Designing a nanobody against a Dreissena polymorpha SAM domain-containing protein

The target was a SAM domain-containing protein from Dreissena polymorpha, possibly just one domain of it.

Target sequence: MSALTPSSYLMTQILNTDQETQSTNMDKIKTLTMNEIGDILRLLKLDEYVETFKDNQVDGAILTSLERDDLVNELGMKKLQATRIFMYMSEGHIPK

Starting nanobody, numbered sequentially rather than by an antibody scheme: EVQLVESGGGLVQAGGSLRLFCAASGFAVSDALMAWLRQAPGKRREWVALIRRSGSTAYADSVKDRFTISRDNAKNTVSLQMNSLKPEDTAIYFCARLAAAGRPLWGQGTQVTVSS

A model of the two together, with the target as the first chain:
């Protein structure tokens, strides 16, 4: 059963999943608000980081400027968790 | 104990330059990702520039090629060189440190006003 909120459902629809549009996906994410980034975290089952991202003022603009190691070293994410974010941003991938 | 203090703000004419400084105490700036954010009147706070532990940098599109973030590890400071200033750069500028757990750190800000 899906537990997606209305905002989370929208986030599943926002990005293309093919490789030809990766730069377009980053442009779309770049415009997202802190709350929308929080919705992406919930979609990726990273709920435990929603408050950390909000406290650090992470919106789409800064998120798309961060590297995987920044998420790990600065925000305390595990490497696989940070990878989920980057797969979503680059390919629209949502893990099951 | 842990503190960030911004300085160097002021009034400047469009096309001019200004250098902001952020003095850190209680931690080494080389051990953190440091950033500048800004908040213009009536707008939400937006990031401007960041410098990673490695020393690599990134910039918001609106300031790229005009602003330069740098770090002085000996003085434990981060600075923002702002060139070719525009009225839309008018804002309170905040220095910030990203934090892994707990609260991120930022100061009270320094006002930059760019007149036309």
């Amino acid at each position: 059963m899906s537990a997606l909120t209305p905002s989370s459902y929208l986030m599943t629809q926002i990005l293309n999943t093919d490789q030809e549009t990766q730069s377009t996906n980053m442009d779309k994410i770049k415009t997202l608000t802190m709350n929308e980034i929080g919705d992406i975290l919930r979609l990726l089952k990273l709920d435990e980081y929603v408050e950390t991202f909000k406290d650090n003022q992470v919106d789409g603009a800064i998120l798309t400027s961060l590297e995987r190691d920044d998420l790990v070293n600065e925000l305390g994410m595990k490497k696989l968790q940070a990878t989920r974010i980057f797969m979503y941003m680059s390919e629209g991938h949502i893990p099951k | 104990e842990v503190q960030l203090v911004e300085s160097g703000g002021g009034l400047v004419q469009a096309g001019g330059s200004l250098r902001l400084f952020c003095a850190a105490s209680g931690f080494a700036v080389s051990d953190a990702l440091m950033a500048w954010l800004r908040q213009a009147p009536g707008k939400r706070r937006e990031w401007v520039a960041l410098i990673r532990r490695s020393g690599s940098t990134a910039y918001a599109d609106s300031v790229k090629d005009r602003f330069t973030i740098s770090r002085d590890n000996a003085k434990n400071t981060v600075s923002l060189q702002m060139n070719s200033l525009k009225p839309e750069d008018t804002a309170i500028y905040f220095c910030a440190r990203l934090a892994a757990a707990g609260r991120p750190l930022w100061g009270q800000g320094t006002q930059v006003t760019v007149s036309s």

All structures and binding effects described here were computed, and none was measured.

1. The first variant carried A99->G in CDR3. Predicted binding improved, and the mutation was kept. Alanine and glycine both hydrogen-bonded to target N56 through their backbone, so that bond did not need the methyl group. Nearby, binder L98 lost its packing against target L75. Glycine may have let the loop settle more comfortably, but the contacts did not explain the gain.

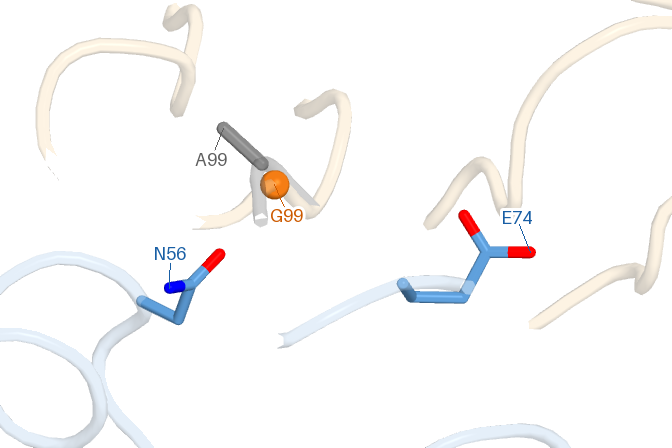
A99->G beside target N56 and E74, with the old side chain in gray, the new one in orange and target residues in blue. Only one of the repeated predictions is pictured each time, with dashes for its possible hydrogen bonds; some don't hold up in repeat predictions, and the text doesn't count them.

2. P104->T in CDR3 scored far below the best design so far. Proline had rested against target D55 and N56, and threonine replaced that packing with hydrogen bonds to both. New polar bonds must offset the cost of displacing water, and here they may not have made up for the ring's fit.

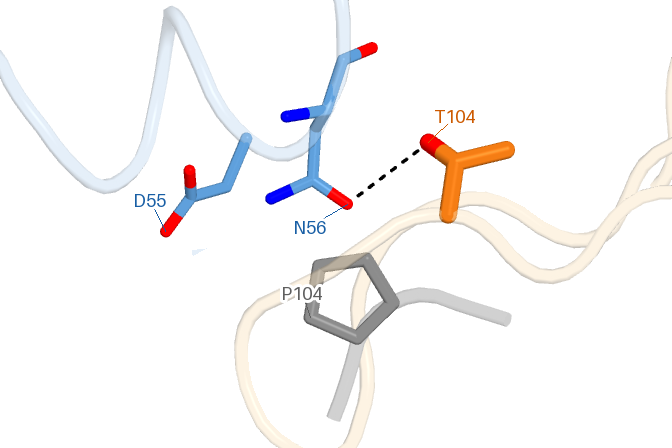
P104->T with target D55 and N56.

3. With L50->F + L98->N + P104->L, computed binding went down sharply. Binder L50 in CDR2 had only grazed target S65 and L66, while in CDR3, L98 had packed against target N56 and P104 against target D55 and N56. The variant could not be placed reliably on the target, and no single mutation could be blamed.

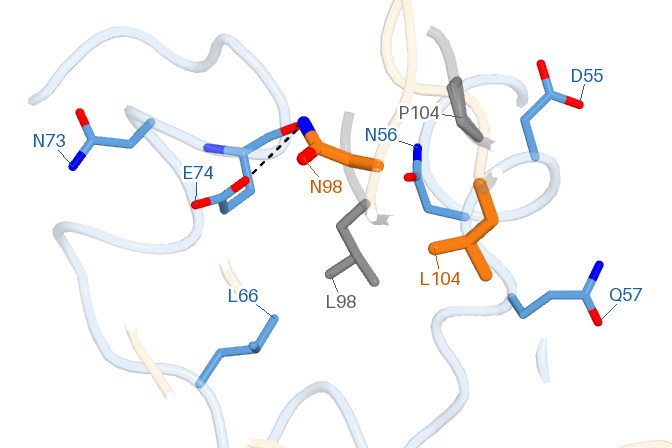
P104->L and L98->N among target D55, N56, Q57, L66, N73 and E74.

4. R52->K in CDR2 was predicted to be strongly deleterious. Lysine kept the salt bridges to target E67 and D70 and the hydrogen bond to the backbone of target S65. However, it no longer packed against target E67, and binder L33 lost its packing on target D70. Positive charge alone seemed insufficient, perhaps because arginine's broad, flat guanidinium group covered this acidic patch better.

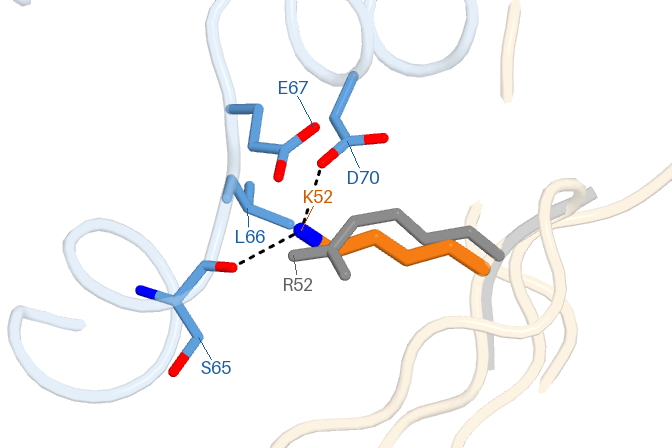
R52->K facing target S65, L66, E67 and D70.

5. A58->G in CDR2 greatly reduced predicted binding. Alanine had brushed target S65, whereas glycine made no steady contact. So small a contact hardly accounted for the drop, though added backbone flexibility might have contributed.

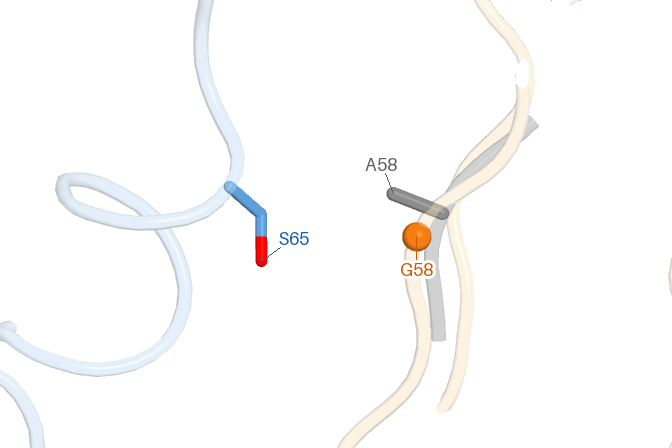
A58->G near target S65.

6. A101->L in CDR3 made the modelled interface deteriorate severely. Despite its size, leucine touched target T52 only lightly, as alanine had, and neighbouring binder A100 lost its packing against target L75. The branched side chain may have disturbed the loop without finding a useful surface of its own.

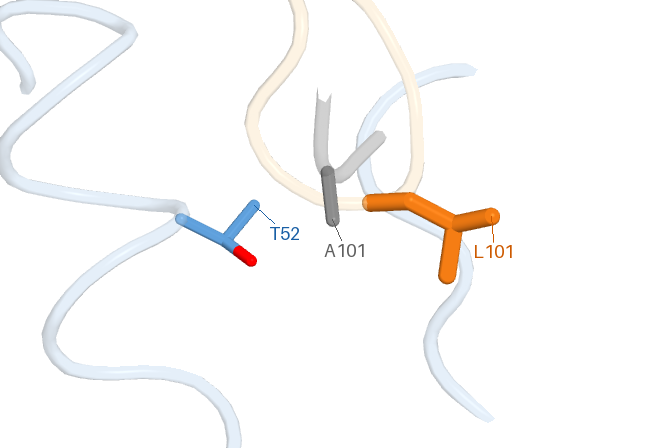
A101->L next to target T52.

7. A100->P + A101->P + P104->S left predicted binding essentially unchanged, and the variant was not adopted. Binder A100 had packed against target L75 and shared a backbone hydrogen bond with target E74. Proline, which has no amide hydrogen to donate, made only glancing contacts there. Binder S104 likewise only skimmed target D55 and N56, but P101 now packed against target T52. Gains and losses may have cancelled.

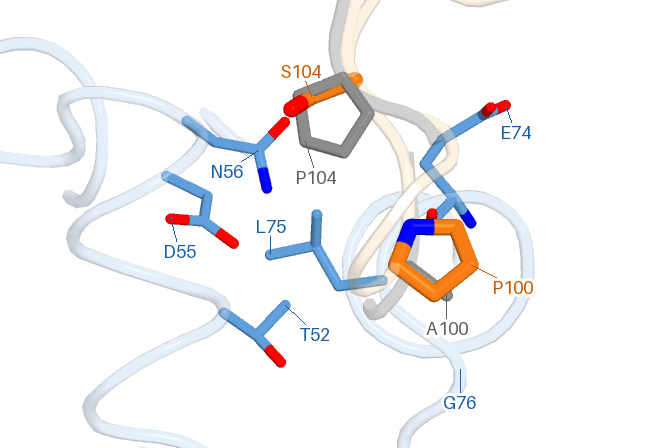
A100->P and P104->S with target T52, D55, N56, E74, L75 and G76.

8. L33->N + G99->K + A100->V scored far below the best design so far. Binder L33 in CDR1 had lain against target D70 and E74, while the backbones of binder G99 and A100 had bonded to target N56 and E74, respectively. No dependable binding arrangement emerged. Lost nonpolar packing and crowding in CDR3 were both plausible causes.

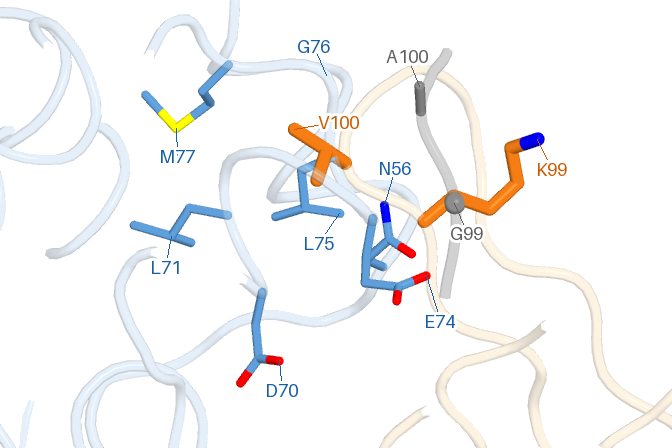
A100->V and G99->K, laid onto the earlier design's pose, near target N56, D70, E74 and L75.

9. G99->T was predicted to be neutral, and glycine stayed. Threonine made the same backbone hydrogen bond to target N56. The position could evidently hold a small branched side chain, so neither minimal size nor flexibility fully explained glycine's advantage over alanine.

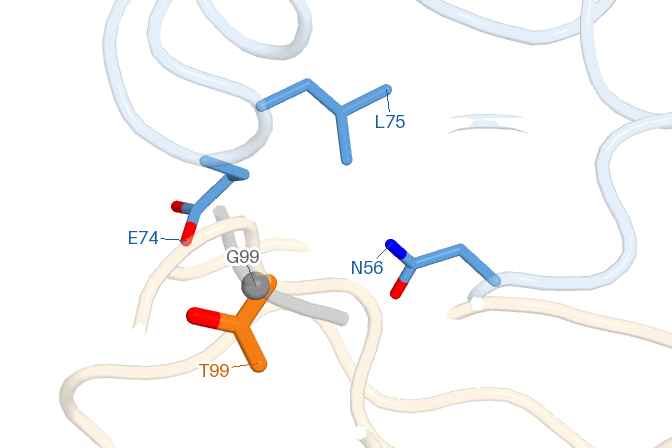
G99->T alongside target N56, E74 and L75.

10. After L33->I, computed binding fell steeply. Leucine had packed against target D70 and E74, but with its isomer the nanobody's placement became uncertain. The two are similarly hydrophobic, which suggested that shape mattered: isoleucine branches closer to the backbone and may have fitted poorly.

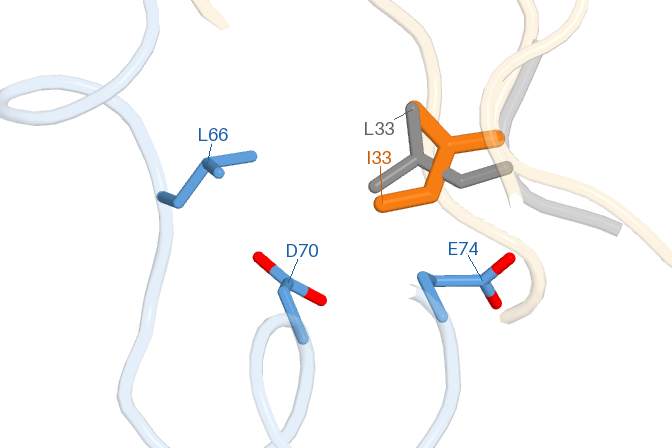
L33->I with target L66, D70 and E74.

11. L98->Q + A100->I + P104->Y, all in CDR3, heavily reduced predicted binding. The original residues had contacted target D55, N56, E74 and L75 between them. Added polarity at 98 or bulk at 100 and 104 could have upset that fit, but without a trustworthy model of the complex the cause remained open.

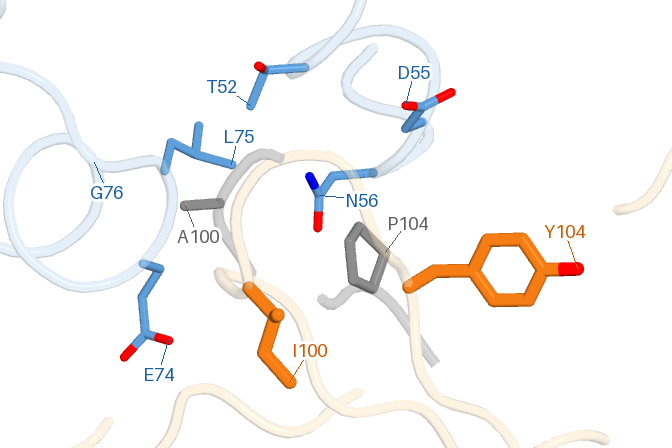
A100->I and P104->Y among target T52, D55, N56, E74, L75 and G76.

12. The modelled interface deteriorated with L33->F, though less than with isoleucine. Phenylalanine retained the packing against target D70 and E74 and also reached target L66. These contacts did not explain the decline, although the larger, rigid ring might have been harder to accommodate.

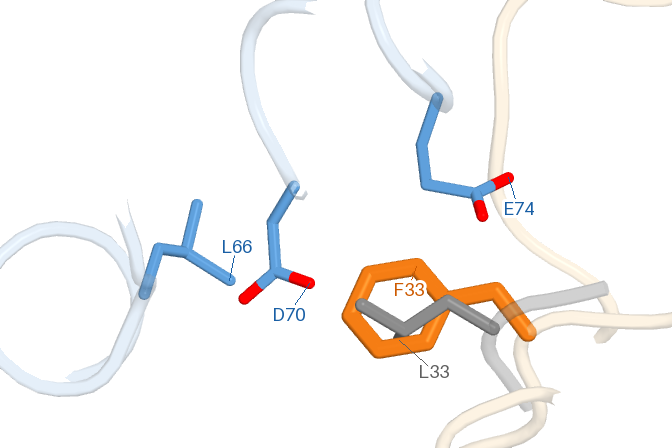
L33->F beside target L66, D70 and E74.

13. L33->T + A58->M + L98->F was predicted to be highly deleterious. Binder L33 had packed against target D70 and E74, A58 had grazed target S65, and L98 had rested on target N56. The new contacts were too uncertain to read. Threonine branches near the backbone like isoleucine, but the larger residues at 58 and 98 could equally have been responsible.

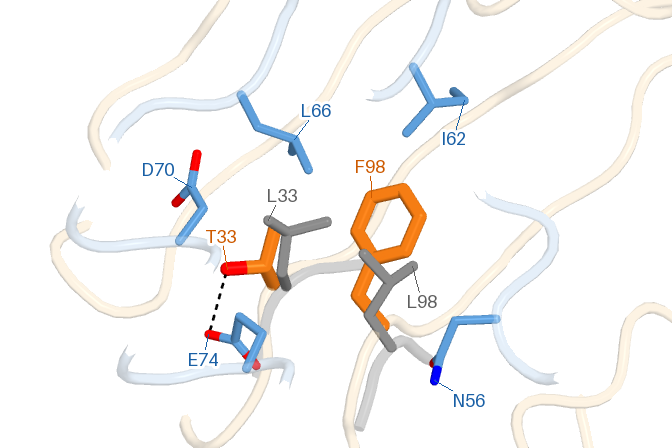
L33->T and L98->F with target N56, I62, L66, D70 and E74.

14. For L33->I + R53->D + G99->E, computed binding dropped far below that of the best design so far, and no convincing complex was obtained. Binder R53 in CDR2 had formed a salt bridge with target E74, so aspartate probably turned attraction into repulsion. Glutamate added further negative charge where binder G99 had bonded to target N56. Still, L33->I alone had caused a large loss, so the effect of charge was not isolated.

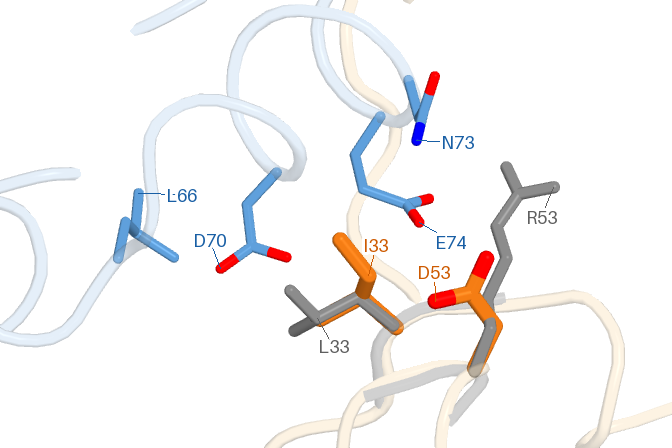
L33->I and R53->D, superimposed on the earlier design's pose, with target L66, D70, N73 and E74.

15. D31->N + A101->P + P104->T improved predicted binding, and all three mutations were carried forward. Binder position 31 in CDR1 had no steady target contact before or after. P101 packed against target T52, which alanine had only brushed. T104 gave up proline's packing on target D55 but both packed against and hydrogen-bonded to target N56. Since P104->T alone had been strongly deleterious, its effect apparently depended on context. Proline at 101 may have shaped the loop to suit threonine, but no one mutation could be credited.

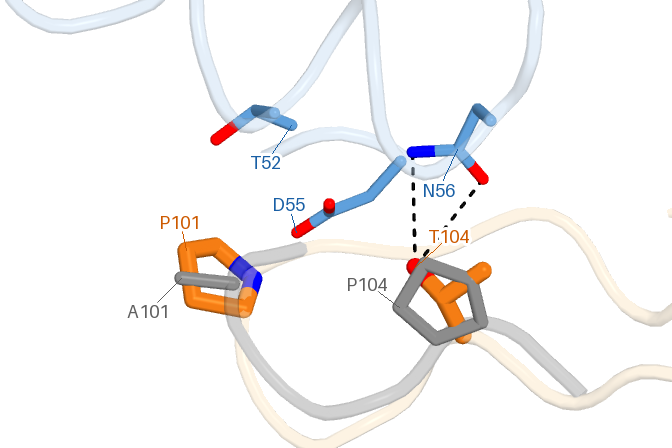
P104->T and A101->P with target T52, D55 and N56.

16. R53->T + G99->P + A100->E scored far below the new best design so far and gave no reliable binding geometry. Threonine could not keep the salt bridge to target E74, and proline may have disrupted the backbone bond to target N56. Glutamate put an acid where binder A100 had met target E74 and L75. Any of these could have contributed.

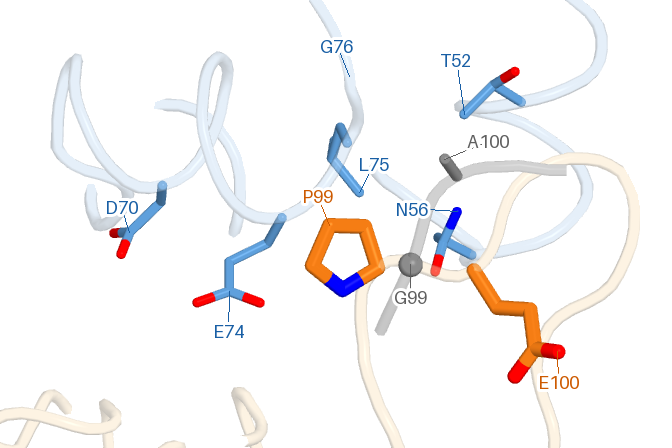
G99->P and A100->E, overlaid on the earlier design's pose, near target T52, N56, D70, E74, L75 and G76.

17. With L33->Q + A58->H + P101->M, predicted binding was greatly reduced. The mutations replaced the leucine lying against target D70 and E74, the alanine near target S65 and the proline on target T52. The variant's position on the target was unresolved. The result fitted the sensitivity of binder position 33 without isolating it.

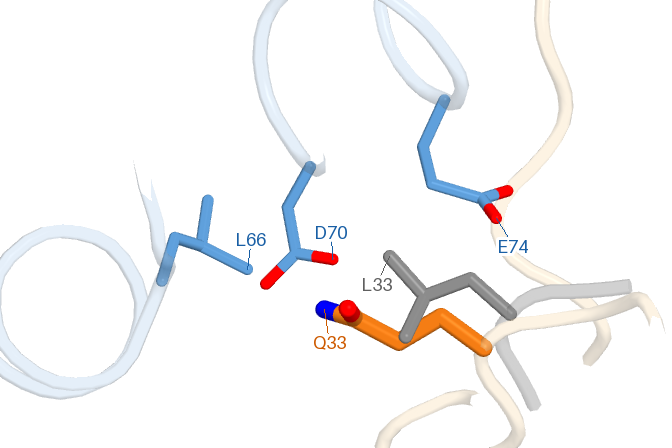
L33->Q near target L66, D70 and E74.

The best design overall was variant 15, which carried D31->N + A99->G + A101->P + P104->T relative to the start. It scored far above the starting nanobody, and its interface was predicted with confidence.

Final sequence: EVQLVESGGGLVQAGGSLRLFCAASGFAVSNALMAWLRQAPGKRREWVALIRRSGSTAYADSVKDRFTISRDNAKNTVSLQMNSLKPEDTAIYFCARLGAPGRTLWGQGTQVTVSS

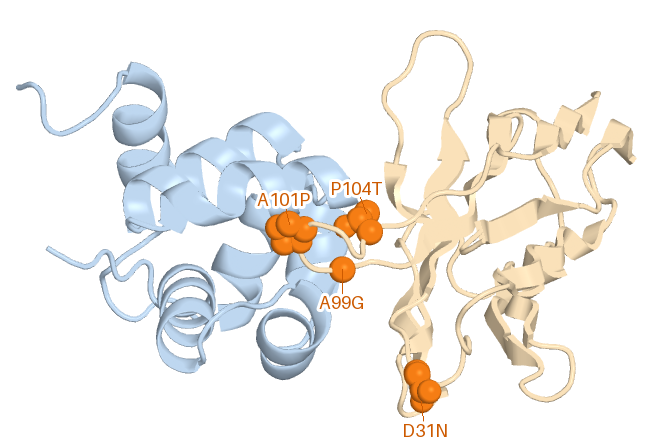
The final complex, with the target in pale blue, the binder in pale orange and side chains that differ from the start as orange spheres.

Against the target's acidic patch of E67, D70 and E74, the predictions favored positive charge combined with a particular shape. Binder R52 paired with target E67 and D70, and lysine was a poor substitute. Binder R53 paired with target E74, although it was never changed alone. Leucine at binder position 33 packed against target D70 and E74 and outscored both isoleucine and phenylalanine.

In CDR3, the predictions favored mostly compact residues and backbone hydrogen bonds: glycine or threonine at 99 for target N56, and alanine at 100 for target E74 and L75. Binder P101 packed against target T52, while L98 and T104 met target N56, with T104 favored only alongside P101 and N31.

The binder's framework, which was never mutated, supplied much of the remaining modelled interface. Its aromatic W47 covered target A61, I62 and S65, with L50 of CDR2 also on target I62. Binder W106 engaged target D55, N56 and Q57, binder L37 and R45 packed against target Q57, and binder D61 paired with target K30.

The predictions argued against replacing binder L33 or R52, and against glycine at 58 or leucine at 101. Acidic residues near target E74 and several bulky CDR3 substitutions at once also fared badly, though only combined variants tested them. Extra contacts alone did not ensure better predicted binding.